# Mutating a nanobody against CutA

The target was the bacterial divalent-cation tolerance protein CutA.

Target sequence: MGANCSEVVVFVTAATAEEAERLGLIIVESRLAACANVLNGIRSIFRWENKVNVENECLMLIKTTLERYPELEAVIRRHHSYSIPEIIALPVIAGSAPYLKWVRDETRK

Starting nanobody, numbered sequentially along the chain: QVQLVESGGGSVQAGGSLRLSCAASGNIVRRSTMGWFRQGPGKEREGVASIDGVDGRTYYTDSVKGRFTISQDNAKNTIYLQMNSLKPEDTAMYFCAGFKFLEDYDWDNVIVYYWGRGTQVTVSS

Predicted complex (target, then binder):
Amino acid sequence: MGANCSEVVVFVTAATAEEAERLGLIIVESRLAACANVLNGIRSIFRWENKVNVENECLMLIKTTLERYPELEAVIRRHHSYSIPEIIALPVIAGSAPYLKWVRDETRK
Amino acid sequence: QVQLVESGGGSVQAGGSLRLSCAASGNIVRRSTMGWFRQGPGKEREGVASIDGVDGRTYYTDSVKGRFTISQDNAKNTIYLQMNSLKPEDTAMYFCAGFKFLEDYDWDNVIVYYWGRGTQVTVSS
């Protein structure tokens, strides 16, 4: 299976749904993303400063393109309240053609 | 929703001390830059002190250096501002904020994500 992935899903965590929605609006309005889904009520379990922490957070699933990803990351880092936010991209290896076309069309400058 | 609630404001004579507290309703203190801004009568809001929740680095506006100390208590999701040697010019509404410096410690170049309602500090001569 080829790794020809022009579309990506970007995972971003935020402190609250309000923050996630604010970030989502910024990136969609600027055509850095076609869509941002906001999932409230996630539980984040992670090691930090030699302790396992459990926190309530919000998860964003962002649909965009690999071409737009560098600017998307920069804009999210600039507006994100965390000093070190989680921002990772996963390739879309398959998807419905009309949907993926829509993602590409809505992320053109 | 993140809410920031300040307390500890009041009236004090010049030379006195006050300690402000700001409790956050979300677990943002240890993950964000937090700080204090103030607005005196007829003045623009100005930065006072900041603390980086990740590495604990602090930064102060020049007029308060040596007199004010910002600190954090991550277990209580709270920051504090210890204000010593208060002067009449410190009279202001003090606001807790979660924010980010866009330029290295440039108070004129910040993005503020969360504001508190403010607490009044009045210093009489």
């Amino acid at each position: 299976m080829g790794a020809n992935c022009s579309e990506v899903v970007v995972f971003v965590t935020a402190a609250t749904a309000e923050e996630a929605e604010r970030l989502g609006l910024i990136i969609v309005e600027s055509r850095l993303a076609a869509c941002a889904n906001v999932l409230n009520g996630i539980r984040s379990i992670f090691r930090w400063e030699n302790k396992v922490n459990v926190e309530n957070e919000c998860l964003m699933l962002i649909k965009t393109t690999l071409e737009r990803y560098p600017e998307l990351e920069a804009v999210i880092r600039r507006h994100h309240s965390y000093s070190i936010p989680e921002i990772i991209a996963l390739p879309v290896i398959a998807g419905s053609a009309p949907y993926l076309k829509w993602v590409r069309d809505e992320t053109r400058k | 929703q993140v809410q920031l609630v300040e307390s500890g404001g009041g009236s004090v004579q010049a030379g006195g001390s006050l300690r402000l507290s700001c409790a956050a309703s979300g677990n943002i203190v240890r993950r964000s830059t937090m700080g204090w801004f103030r607005q005196g009568p007829g003045k623009e809001r100005e930065g006072v002190a900041s603390i980086d929740g990740v590495d604990g680095r602090t930064y102060y506006t020049d007029s308060v250096k040596g007199r004010f100390t910002i600190s954090q208590d991550n277990a209580k999701n709270t920051i504090y501002l210890q204000m010593n040697s208060l002067k009449p010019e410190d009279t202001a509404m003090y606001f807790c904020a979660g924010f980010k410096f866009l330029e290295d410690y440039d108070w004129d170049n910040v993005i503020v994500y969360y504001w508190g309602r403010g607490t009044q500090v009045t210093v009489s001569s």

All structures and binding effects described here were predicted by computer, and none was measured in a lab.

## Round 1: I to N at position 111, Y to Q at position 113

In the binder's CDR3, I111 grazed target R78 and H79. Binder Y113 lay against target R22, H79, H80 and S81, hydrogen bonding to the H79 and H80 backbone. The double mutant ranked lower than the starting design and was dropped. It could not be placed reliably, perhaps because glutamine lacks tyrosine's broad ring, though either mutation could have been responsible.

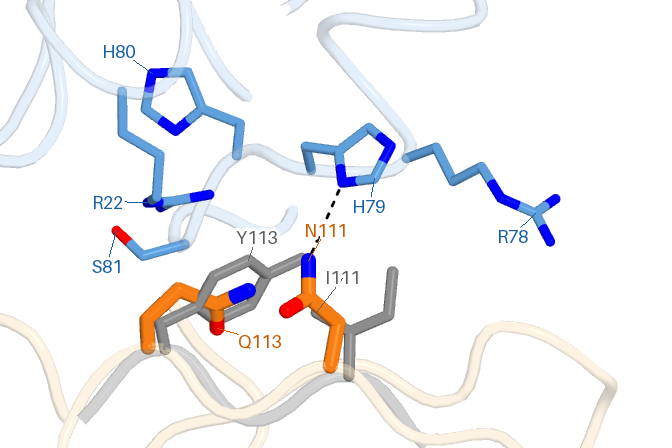
I to N at position 111 and Y to Q at position 113 (old side chains gray, new orange), with target R22 and R78 to S81 (blue). Dashes in these pictures mark polar contacts in a single prediction; the description keeps to bonds found in a majority of the models.

## Round 2: D to L at position 52

Binder D52, in CDR2, only brushed target S83. Leucine came out ahead in the prediction, giving a new incumbent. Its own contact stayed marginal, but binder R31 gained a backbone hydrogen bond to target S83, and binder V54 settled against that serine. Removing the charge may have helped indirectly, through these neighbours.

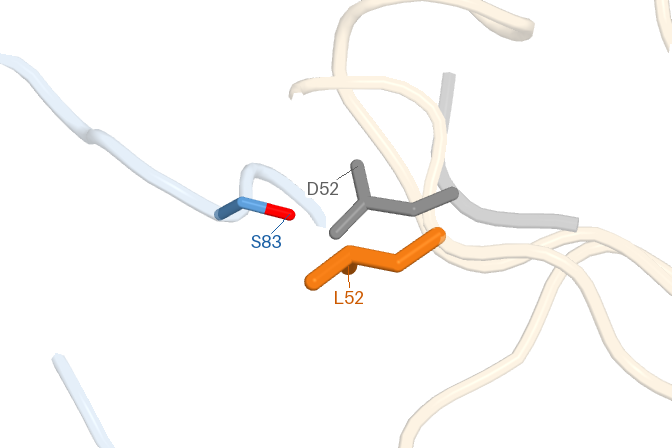
D to L at position 52, beside target S83.

## Round 3: R to H at position 31, K to E at position 100

Binder R31, in CDR1, formed salt bridges with target E55 and E57, touched Y82 and hydrogen bonded to S83. Binder K100, in CDR3, bonded to the backbone of target R77 and H80. This variant ranked far lower, with no dependable pose. Losing positive charge beside acidic side chains and backbone carbonyls was a plausible cause.

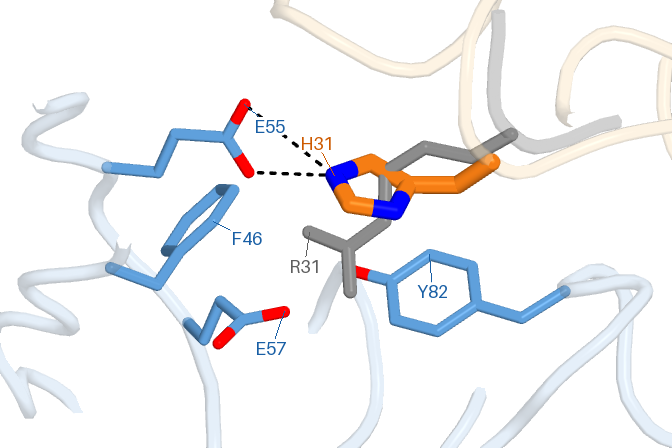
R to H at position 31, with target F46, E55, E57 and Y82.

## Round 4: E to D at position 103

E103, in the binder's CDR3, had no consistent target contact. The prediction was essentially unchanged, so the incumbent stayed. Aspartate kept the charge and likewise found no partner.

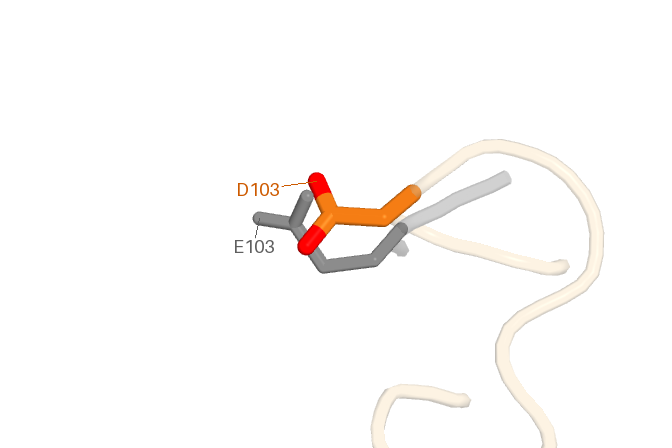
E to D at position 103, with no target residue near enough to draw.

## Round 5: Y to R at position 114

Binder Y114, in CDR3, skimmed target A15, T16, E19 and S81. The mutation was expected to hurt. Arginine did form a salt bridge with target E18, but that apparently failed to make up for the aromatic ring.

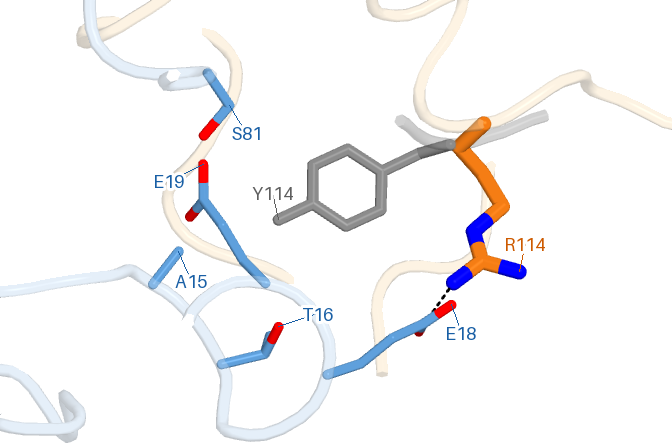
Y to R at position 114, with target A15, T16, E18, E19 and S81.

## Round 6: L to Y at position 102, Y to E at position 113

In CDR3, binder L102 rested on target R78, while binder Y113 contacted target R22 and H79 to S81. The pair came out far behind in the prediction, and no convincing complex emerged. Glutamate cannot donate tyrosine's hydrogen bond to a backbone carbonyl, although the bulkier residue at 102 may also have mattered.

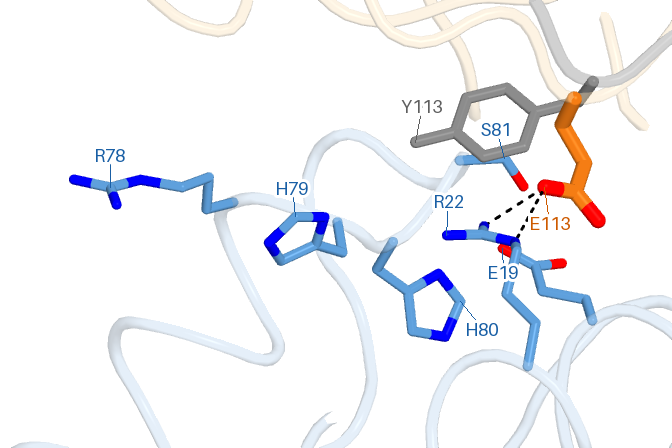
Y to E at position 113, with target E19, R22 and R78 to S81.

## Round 7: S to N at position 32, Y to V at position 113

Binder S32, in CDR1, hydrogen bonded to the backbone of target S81, on the stretch that binder Y113 also held. These mutations were expected to hurt badly. The pose was uncertain, but valine offers neither tyrosine's reach nor its hydroxyl. Asparagine's share of the loss could not be separated.

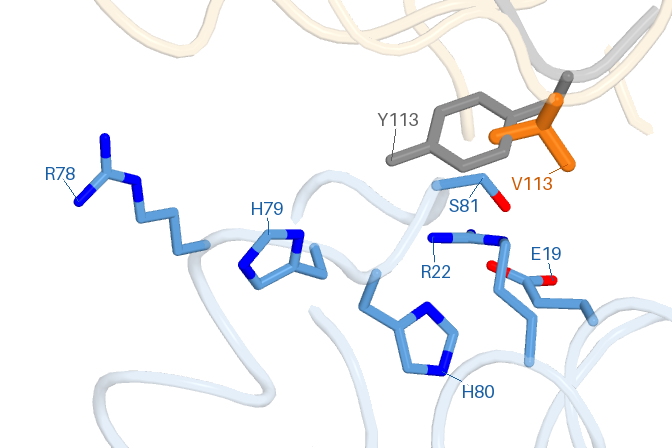
Y to V at position 113, with target E19, R22 and R78 to S81.

## Round 8: N to T at position 27, R to Y at position 30

In CDR1, binder N27 hydrogen bonded to target E55. Binder R30 leaned on target W48, formed salt bridges with E49 and E55, and bonded to N53. The variant ranked about level with the incumbent and was not kept. Threonine barely reached target A15, while tyrosine covered F46 and W48 and retained the N53 bond. Aromatic packing may have offset the lost salt bridges.

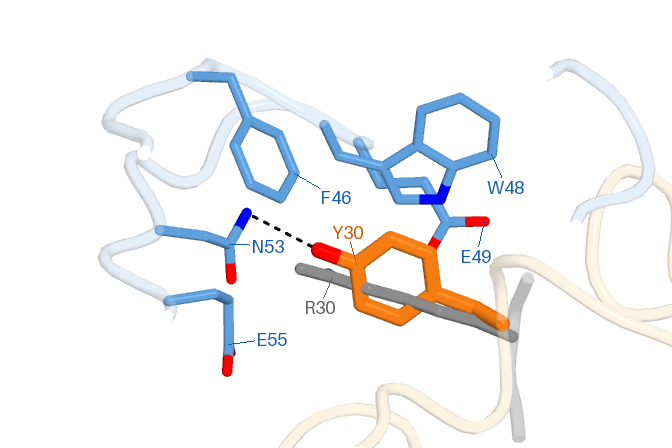
R to Y at position 30, with target F46, W48, E49, N53 and E55.

## Round 9: R to S at position 30, V to I at position 110

Binder R30 still engaged target W48, E49, N53 and E55, whereas V110, in CDR3, had no regular partner. The variant ranked higher and became the incumbent. Serine hydrogen bonded to target W48, and isoleucine made no lasting contact. Binder N27 and framework N74 gained hydrogen bonds to target N53 and E49, respectively. A smaller residue at 30 may have let its neighbours settle, but neither mutation was tested alone.

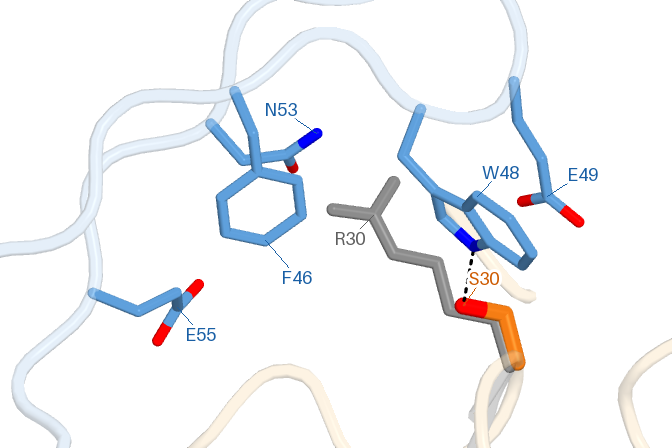
R to S at position 30, with target F46, W48, E49, N53 and E55.

## Round 10: S to I at position 32, F to I at position 99

By now binder S32 only grazed target S81 and S83, and F99, in CDR3, made no stable target contact. The pair was expected to help and was carried forward. Binder I32 packed against target S81 and Y82, binder Y113 gained contact with target E19, and I99 remained off the interface. Added nonpolar packing at 32 was a likely reason, though position 99 could have influenced the loop's shape.

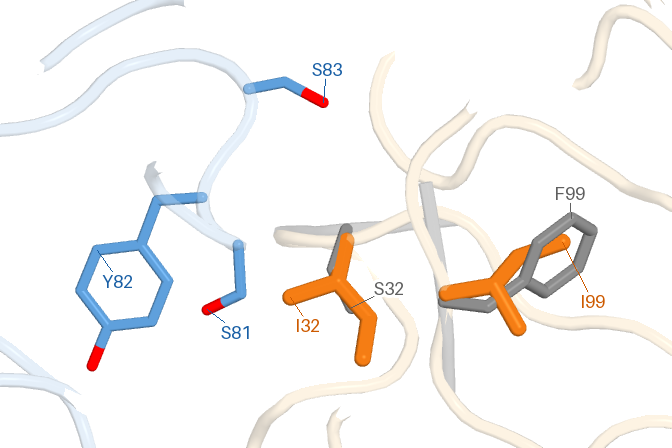
S to I at position 32 and F to I at position 99, with target S81, Y82 and S83.

## Round 11: K to N at position 100

Binder K100 bonded to the backbone of target R77 and H80 and lay along R78. This single mutation ranked far lower. Asparagine instead bonded to the target's R78 backbone and touched H79. Binder F101 gained contacts, but binder L102 lost its packing against target R78. Lysine's length and charge probably suited the carbonyls exposed at the end of this target helix.

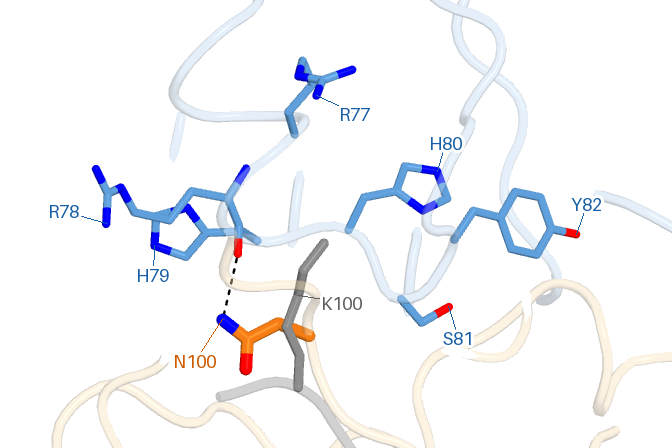
K to N at position 100, with target R77 to Y82.

## Round 12: R to N at position 31, V to S at position 54

Binder R31 lay against target F46, W48 and Y82, paired with E57 and shared a backbone hydrogen bond with S83. Binder V54, in CDR2, touched target W48 and S83. The prediction put this variant far behind. Asparagine added hydrogen bonds to target S83 and I84 but lost F46 and E57, while serine lost W48. The extra bonds seemingly could not replace the salt bridge and packing.

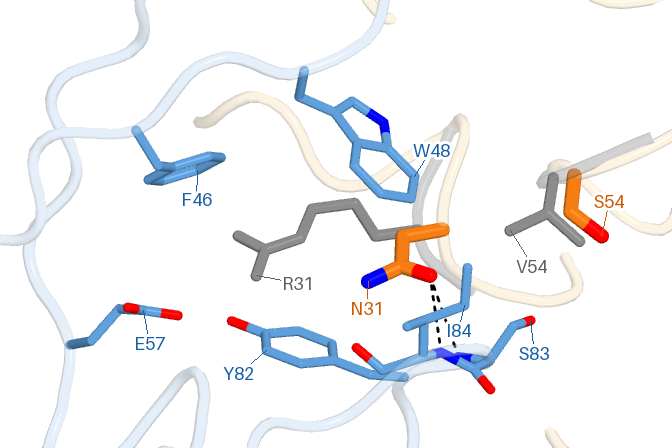
R to N at position 31 and V to S at position 54, with target F46, W48, E57 and Y82 to I84.

## Round 13: S to H at position 30, R to V at position 31

Binder S30 bonded to target W48, and binder R31 spanned the target's aromatic patch and E57. Replacing both was expected to hurt severely. No trustworthy pose resulted. Valine was presumably too short and lacked the charge to stand in for arginine, though histidine may have contributed.

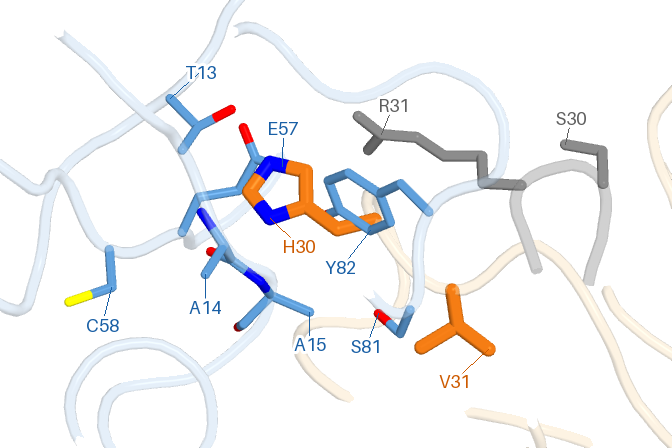
S to H at position 30 and R to V at position 31, overlaid on the incumbent's pose, with target residues including E57, S81 and Y82.

## Round 14: I to S at position 111

Binder I111 sat against target H79. Serine came out behind in the prediction. The contact disappeared, suggesting that the histidine ring favored a larger, nonpolar neighbour. Asparagine here may therefore have shared the blame in round 1.

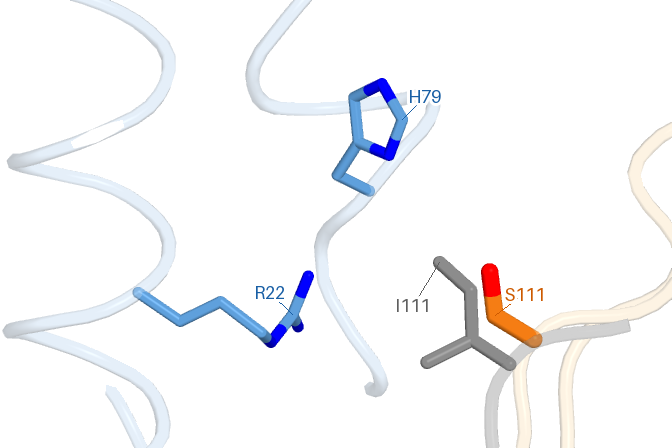
I to S at position 111, with target R22 and H79.

## Round 15: R to F at position 31, L to F at position 102

Binder R31 held its aromatic and salt bridge contacts, while binder L102 met target R78 through packing and a backbone hydrogen bond. The double mutant ranked far lower and had no reliable placement. Phenylalanine could not pair with target E57, and a ring at 102 may also have fitted poorly.

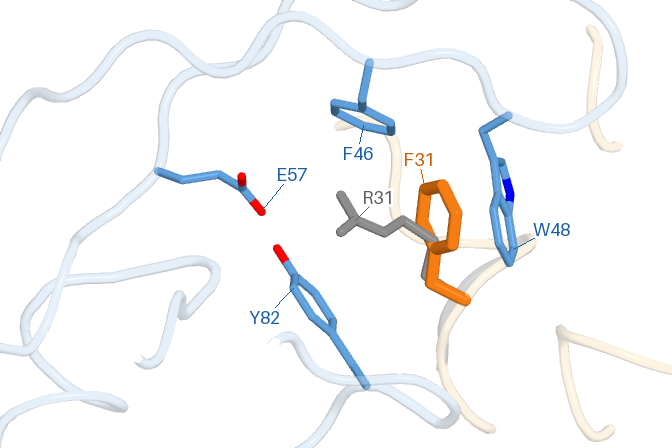
R to F at position 31, overlaid on the incumbent's pose, with target F46, W48, E57 and Y82.

## Round 16: I to L at position 32

Binder I32 nestled against target S81 and Y82. Its isomer ranked lower. Leucine touched the same residues, but binder K100 lost its packing against target R78, hinting that side chain branching affected the neighbouring loop.

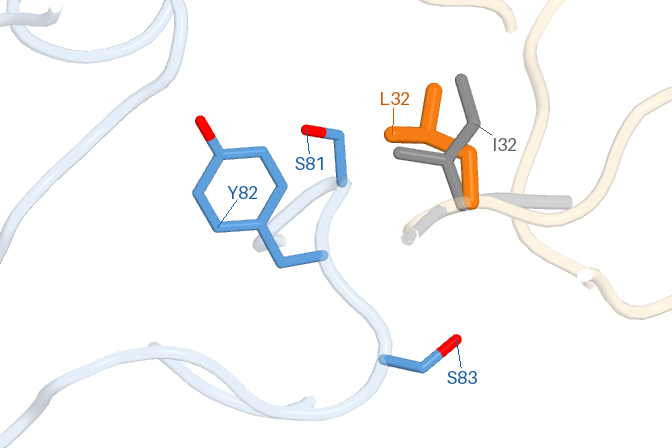
I to L at position 32, with target S81, Y82 and S83.

## The final design and what the predictions favor

The round 10 design was best overall, ranking far higher than the start, with moderate confidence in its predicted interface. Its new residues were S30, I32, L52, I99 and I110.

Final sequence: QVQLVESGGGSVQAGGSLRLSCAASGNIVSRITMGWFRQGPGKEREGVASILGVDGRTYYTDSVKGRFTISQDNAKNTIYLQMNSLKPEDTAMYFCAGIKFLEDYDWDNIIVYYWGRGTQVTVSS

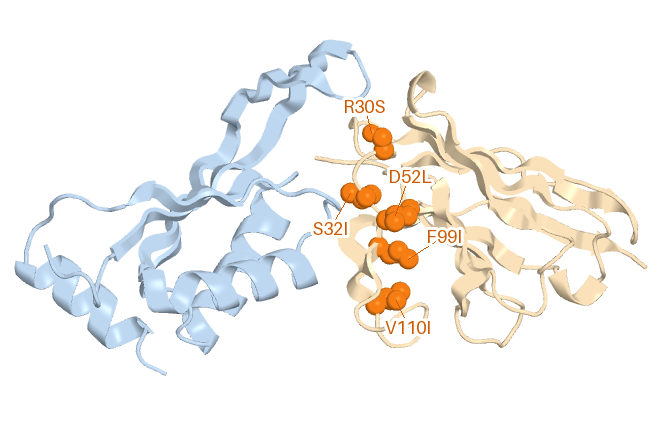
The final complex, with the target pale blue, the binder pale orange and the mutated side chains as orange spheres.

The predictions favor a binder that grips target R77 to S83 and covers the nearby F46 and W48. The clearest preference is for a long, positive side chain at binder position 100, where lysine reaches the target backbone. Arginine at 31, combining aromatic contacts with a salt bridge to target E57, and tyrosine at 113, combining a ring with a hydrogen bond donor, also appear central, although both were only replaced alongside other mutations.

Around that core, the predictions favor isoleucine at binder positions 32 and 111, leucine at 52, tyrosine at 114 and, less certainly, serine at 30. They disfavor shortening the central side chains, making them acidic, or trading nonpolar packing for small polar groups. A new hydrogen bond or salt bridge was not enough by itself to improve predicted binding.